Researcher: The target is the SecDF P1 head subdomain-containing protein from Ruminococcus.

Target sequence: MKQVQTSNAELPKIYNPTNVEIRDNEDENKVIIESSQIEYVCLLDDINGMVLNMKLTADGTDKFADYTKNNIGSAVRFVINGKTVSNPYINVEITDGNINFTGDYTNEEYAAIFSEIKSK

Starting minibinder: GRTVYVEFFGEDLEDAEAWLFNGFVFLEYEGEIYFSPLEDFEENPEEFLSSFKNLDEVRVWIED

All structures and outcomes here are computed predictions, with no binding measurements behind them.

The first trial is L13E, in a binder loop where the leucine rests against target K2. How does it fare?

Modeller: It scores above the starting design and becomes the baseline. E13 forms a salt bridge with K2, so an acid probably suits that lysine better than a hydrocarbon does. Nearby contacts also rearrange.

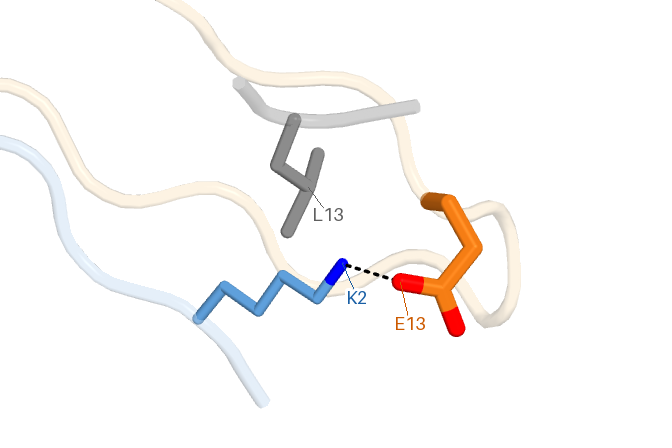
L13E beside target K2, with the old side chain gray, the new one orange and target residues blue, the old binder overlaid on the new pose. In every panel, a dashed line is a polar contact in that particular model; the description keeps to bonds found in a majority of the models.

Researcher: What about L20I, where the binder's second strand meets target N8?

Modeller: That scores below the baseline. I20 only grazes target S7, and the first strand loses backbone hydrogen bonds to target K2 and V4. Branching near the backbone may disturb how these strands sit.

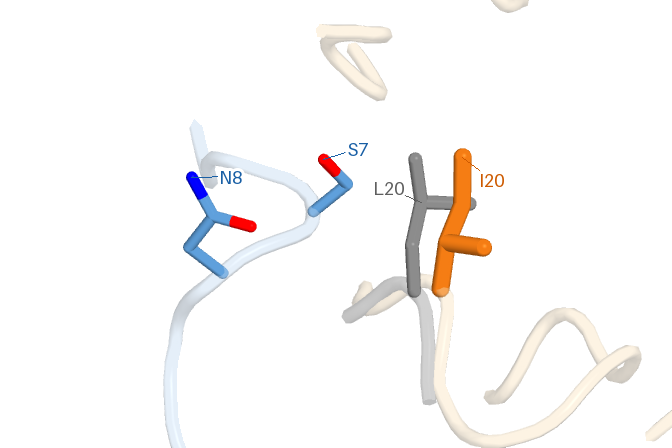
L20I with target S7 and N8.

Researcher: Next is E11D+I33V+P37K. Only I33, in the fourth strand, has lasting contacts, with target F114, S115 and K118.

Modeller: The combination scores above the baseline and replaces it. V33 lies against target I14, F114 and S115, D11 stays free, and K37 forms a salt bridge with target E108. That charge pair is a plausible contributor, though no mutation is isolated.

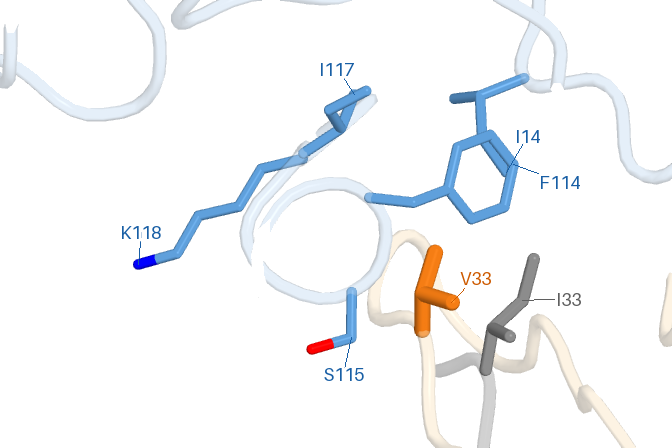
I33V with target I14, F114, S115, I117 and K118.

Researcher: And F52I, at a loop position away from the target?

Modeller: The score is about the same, so F52 stays. Isoleucine doesn't engage the target either.

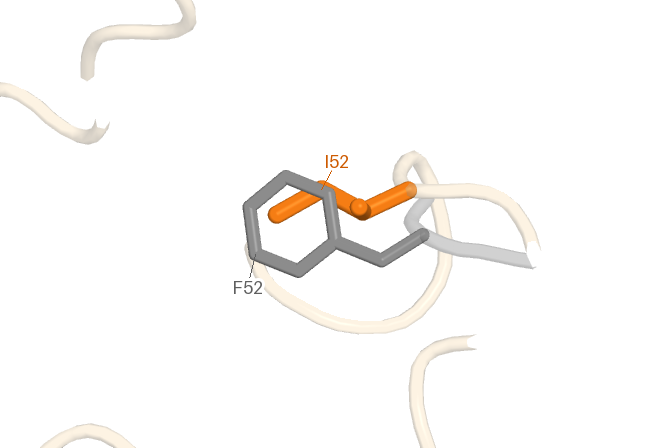
F52I, with no target residue close enough to draw.

Researcher: N54D adds a charge in that loop, where asparagine is also off the interface.

Modeller: It comes out level with the baseline. The aspartate finds no partner on the target.

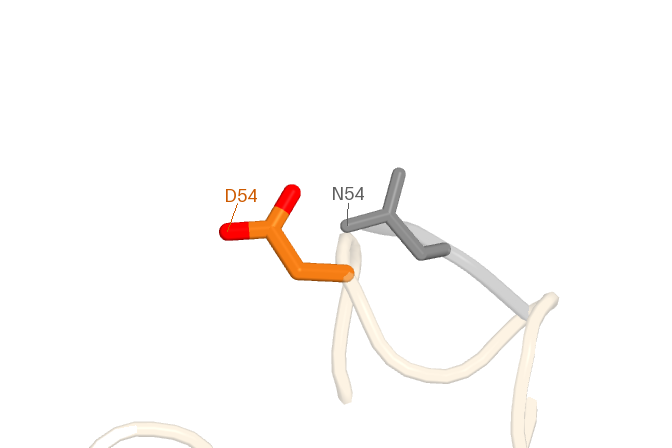
N54D, with no target residue nearby.

Researcher: L55A trims the neighboring leucine, which likewise has no lasting target contact.

Modeller: Again there is little change, and the baseline stands. Alanine remains clear of the target, and this loop seems tolerant.

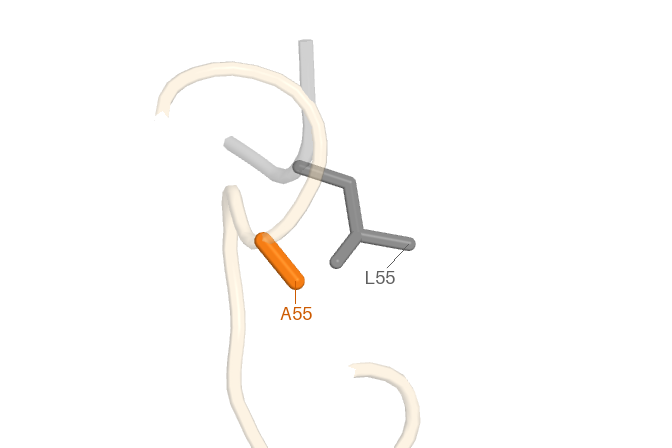
L55A, with the target too distant to draw.

Researcher: What of V4H+F26S+G31R? Binder V4 brushes target T6, F26 in the third strand sits against target P12, L43, A111 and F114, and G31 shares a backbone hydrogen bond with target S119.

Modeller: It scores far below the baseline, and the binder cannot be placed reliably. Serine would leave a hydrophobic patch uncovered, and replacing glycine could strain the loop, but these effects can't be separated.

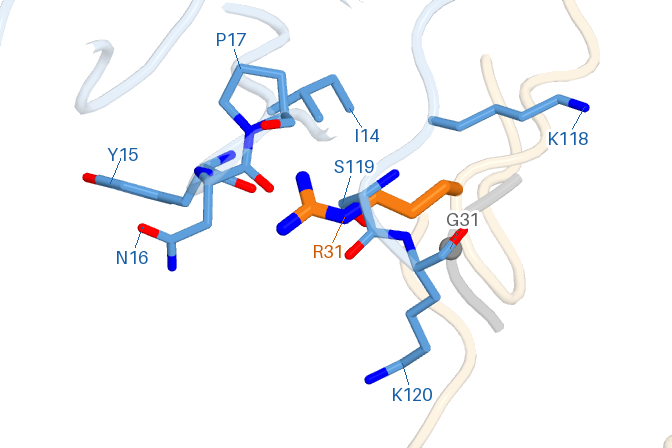
G31R overlaid on the earlier pose, with target I14, Y15, N16, P17, K118, S119 and K120.

Researcher: F35W enlarges a fourth-strand ring that lies on the target's helix at A111, A112 and S115.

Modeller: The score hardly moves. Tryptophan keeps those contacts, reaches target E108 and hydrogen-bonds to S115, yet these additions bring no predicted advantage.

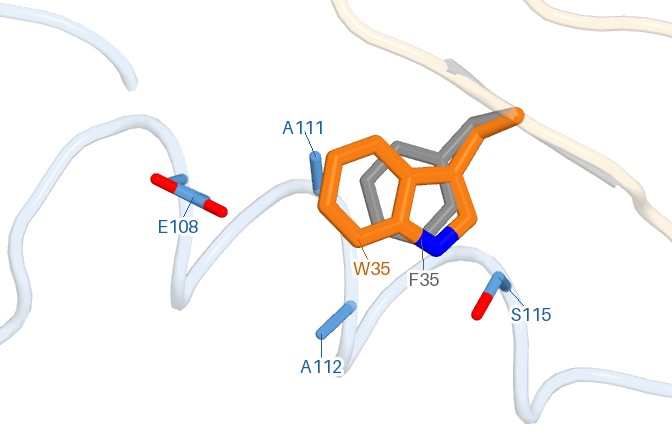
F35W with target E108, A111, A112 and S115.

Researcher: E28K reverses a third-strand charge. The glutamate touches target I14 and hydrogen-bonds to S119.

Modeller: It roughly ties with the baseline. Lysine only skims S119, while the first strand trades backbone bonds with target K2 and V4 for one with S7. The glutamate's contacts appear dispensable.

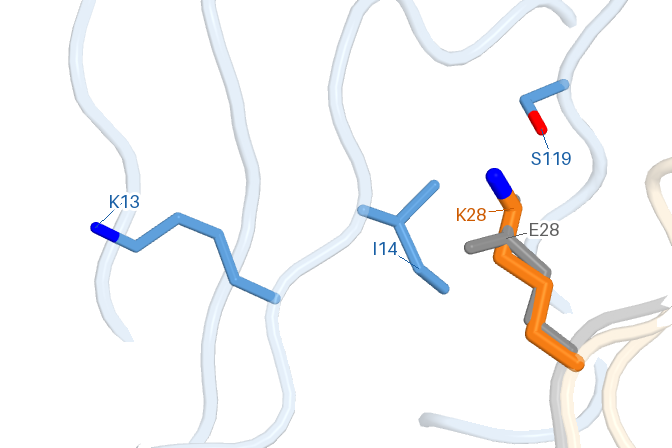
E28K with target K13, I14 and S119.

Researcher: How about F35Y, adding a hydroxyl to the ring over target A111, A112 and S115?

Modeller: There is no real difference. Tyrosine covers the same residues, and its hydroxyl apparently adds nothing.

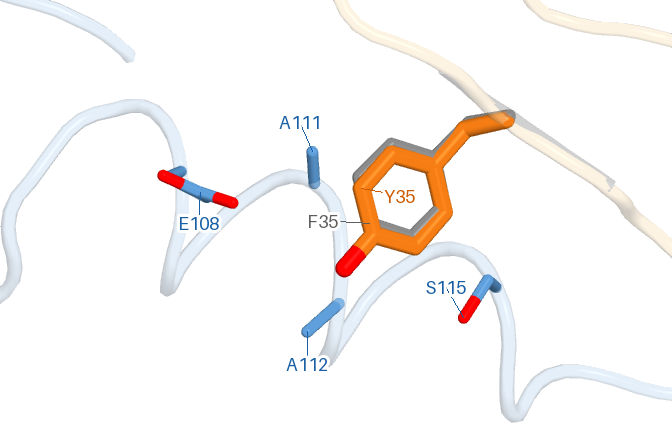
F35Y with target E108, A111, A112 and S115.

Researcher: E28Q neutralizes the glutamate beside target I14 and S119.

Modeller: This also scores about even. Glutamine retains the S119 hydrogen bond but not the I14 contact. Together with the lysine result, that suggests charge matters little here.

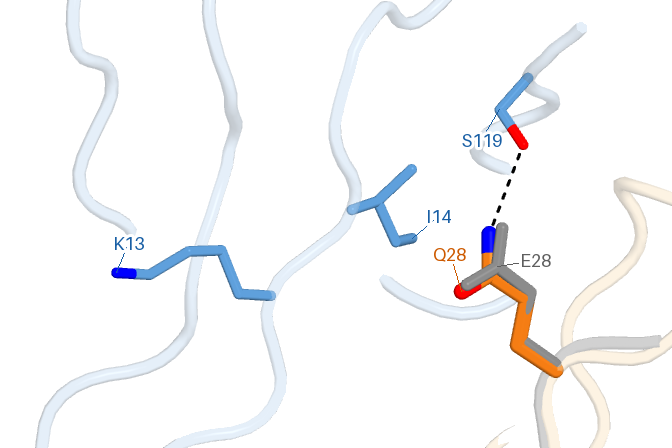
E28Q with target K13, I14 and S119.

Researcher: F35N removes the ring from target A111, A112 and S115 altogether.

Modeller: The score holds about steady, and the baseline is unchanged. Asparagine touches A111 and hydrogen-bonds to S115, while binder W19 shifts from target E10 and L11 toward K118. Position 35 apparently doesn't require an aromatic.

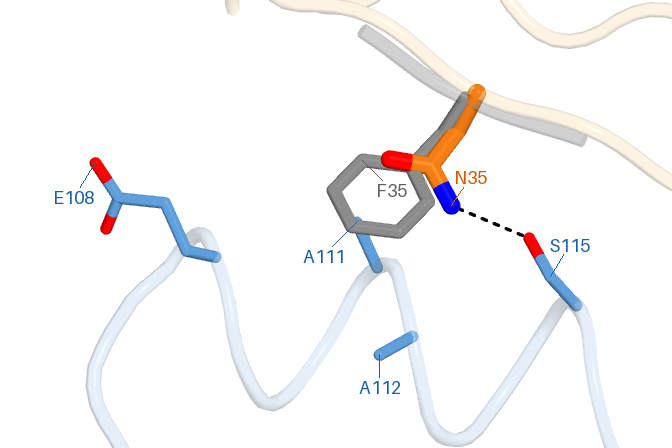
F35N with target E108, A111, A112 and S115.

Researcher: Now F9W+E17V+W19F+F26Y. Binder F9 touches target M1, and E17 grazes target V4. W19 lies along target E10 to K13, hydrogen-bonding to the L11 backbone, and F26 fills the patch around F114.

Modeller: This falls far below the baseline, with no dependable model of the complex. Phenylalanine lacks tryptophan's hydrogen-bond donor, and tyrosine would push a hydroxyl into hydrophobic surroundings. Either might hurt, as might the other mutations.

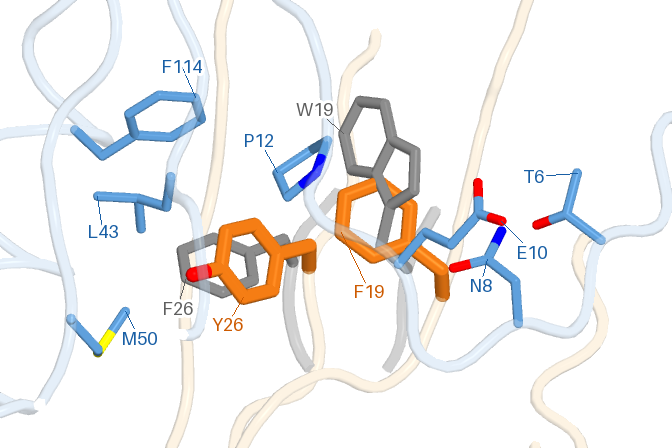
W19F and F26Y with target T6, N8, E10, P12, L43, M50 and F114.

Researcher: In V25I+E30R+F52I+L55A, the old residues stay off the target, except that E30 brushes target K120.

Modeller: It scores above the baseline, and all four mutations carry forward. None of the new residues holds a target contact, so the interface doesn't explain the gain. F52I and L55A were each neutral alone, leaving V25I, E30R or some joint effect as candidates.

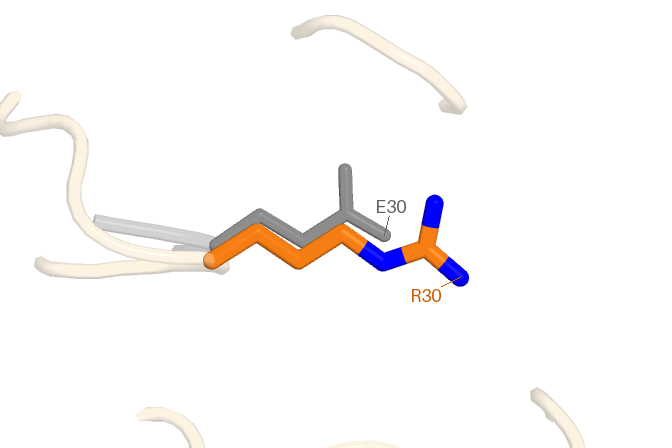
E30R, with no target residue within drawing range.

Researcher: F9K puts a charge on the binder loop where phenylalanine touches target M1.

Modeller: Lysine scores above phenylalanine, giving a new baseline. It hardly reaches M1, so no new contact accounts for this. Perhaps the position is exposed enough to prefer a polar residue.

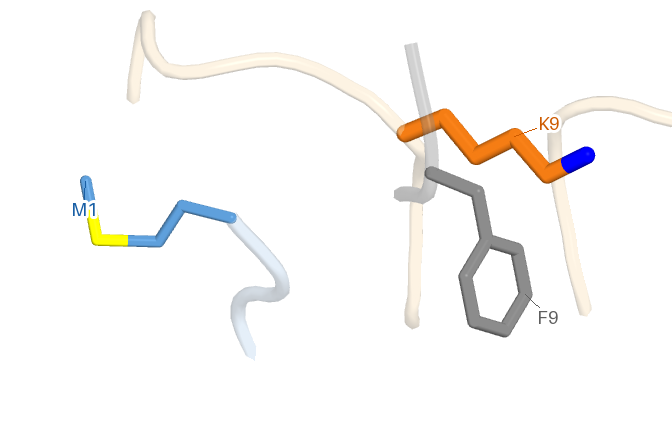
F9K with target M1.

Researcher: What happens with A18L? This second-strand alanine hydrogen-bonds through its backbone to target S7.

Modeller: The design drops below the baseline. Leucine meets target V4 instead and the pose shifts, with binder R2 pairing with target T6 and binder V4 with target V4. The extra bulk probably displaces the target's N-terminal segment.

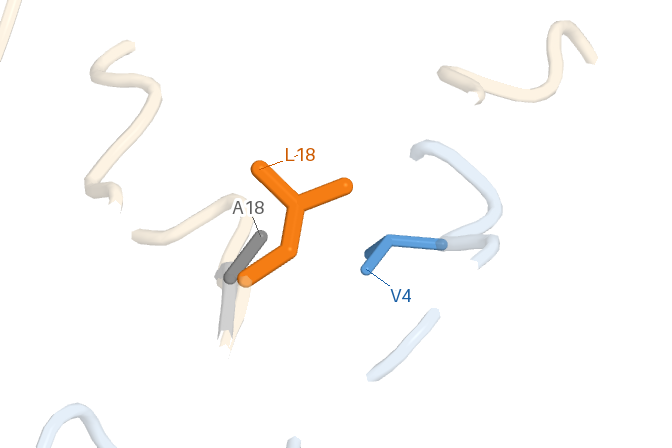
A18L with target V4.

Researcher: R2Y+E13F+A18L combines that mutation at target S7 with two in loops. Binder R2 makes a backbone hydrogen bond to target N8, and E13 now just skims target Q3 and Q5.

Modeller: It too scores below the baseline. Y2 keeps the N8 bond, F13 meets target K2, and L18 leans on Q5 and T6, while binder D15 loses its salt bridge to target K120. A18L is a likely contributor, given its effect alone.

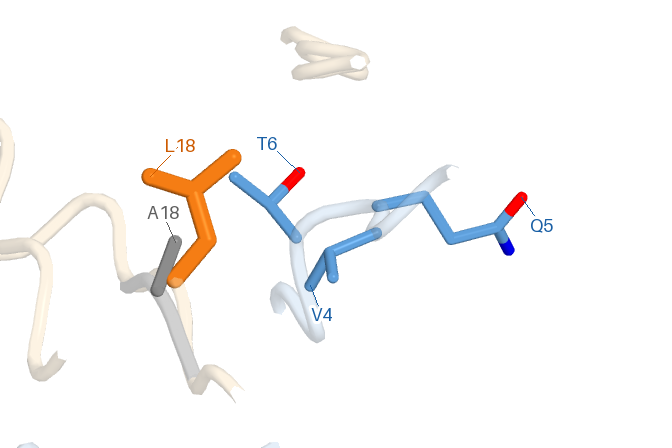
A18L with target V4, Q5 and T6.

Researcher: Consider Y5F+F8L+K9L+F26L. In the first strand, Y5 touches target T6 and F8 touches target Q3. K9 grazes M1, and F26 covers P12, L43, A111 and F114.

Modeller: The score lands far below the baseline, and the binder's placement is uncertain. Leucine may underfill the space left by F26, although the other mutations could also be responsible.

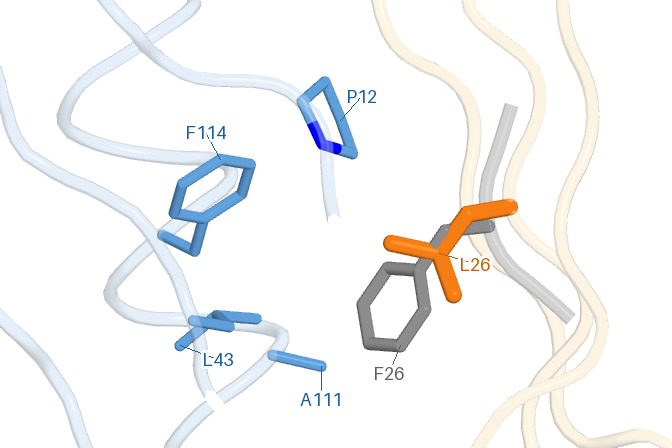
F26L with target P12, L43, A111 and F114.

Researcher: And D11S+F26I+E28V+G31E? Binder D11 now touches target M1, F26 occupies the same patch, E28 meets target I14 and S119, and G31 bonds to the S119 backbone.

Modeller: That scores far below the baseline. I26 keeps P12 and F114 but loses L43 and A111. S11 leaves the target, V28 only brushes I14, and E31 loses the backbone bond. Binder E32 gains a salt bridge with target K118, which seemingly cannot offset the looser fit.

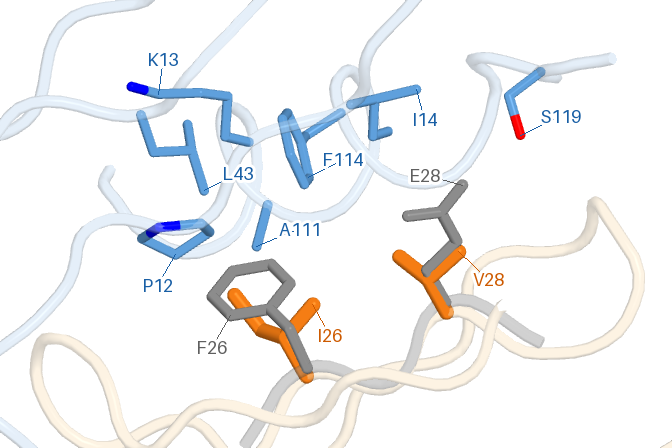
F26I and E28V with target P12, K13, I14, L43, A111, F114 and S119.

Researcher: Which design is best overall?

Modeller: The baseline established by F9K, which scores far above the start and has a confidently predicted interface. It carries F9K+E11D+L13E+V25I+E30R+I33V+P37K+F52I+L55A.

Final sequence: GRTVYVEFKGDDEEDAEAWLFNGFIFLEYRGEVYFSKLEDFEENPEEFLSSIKNADEVRVWIED

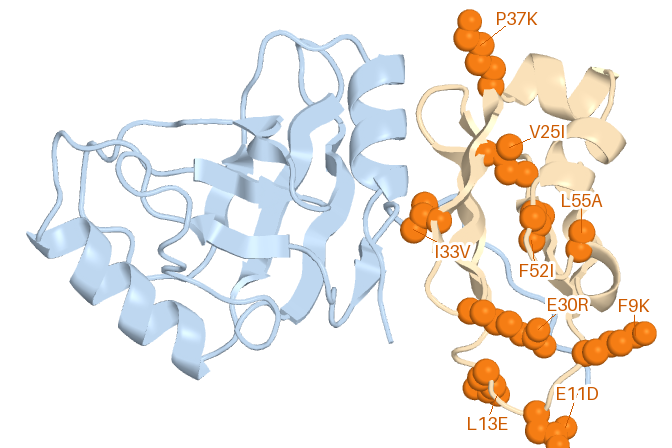
The final complex, with the target pale blue, the binder pale orange and side chains that differ from the start as orange spheres.

Researcher: So what does this target want from a binder?

Modeller: The predictions favor a sheet with a hydrophobic, largely aromatic face. Binder W19 follows target E10 to I14, F21 covers L11, P12, L43 to D45 and M50, and F24 spans M50, N107, E108 and A111. F26 and V33 meet F114 and its neighbors. F21 and F24 were never varied, so only their contacts argue for them.

Around that core, the preferred design has N22 hydrogen-bonding to target D45, K37 opposite E108, D15 opposite K120, and backbone pairing between the first strand and the target's N-terminal segment. Glutamate at binder position 13 and lysine at 9 each outscore a hydrophobic residue, though the E13 salt bridge doesn't persist. Positions 28 and 35 accept varied side chains.

The predictions argue against leucine at 18 and isoleucine at 20. They also favor keeping F26, and more tentatively W19 and G31: every variant replacing one scores far below its baseline, though always with other mutations present.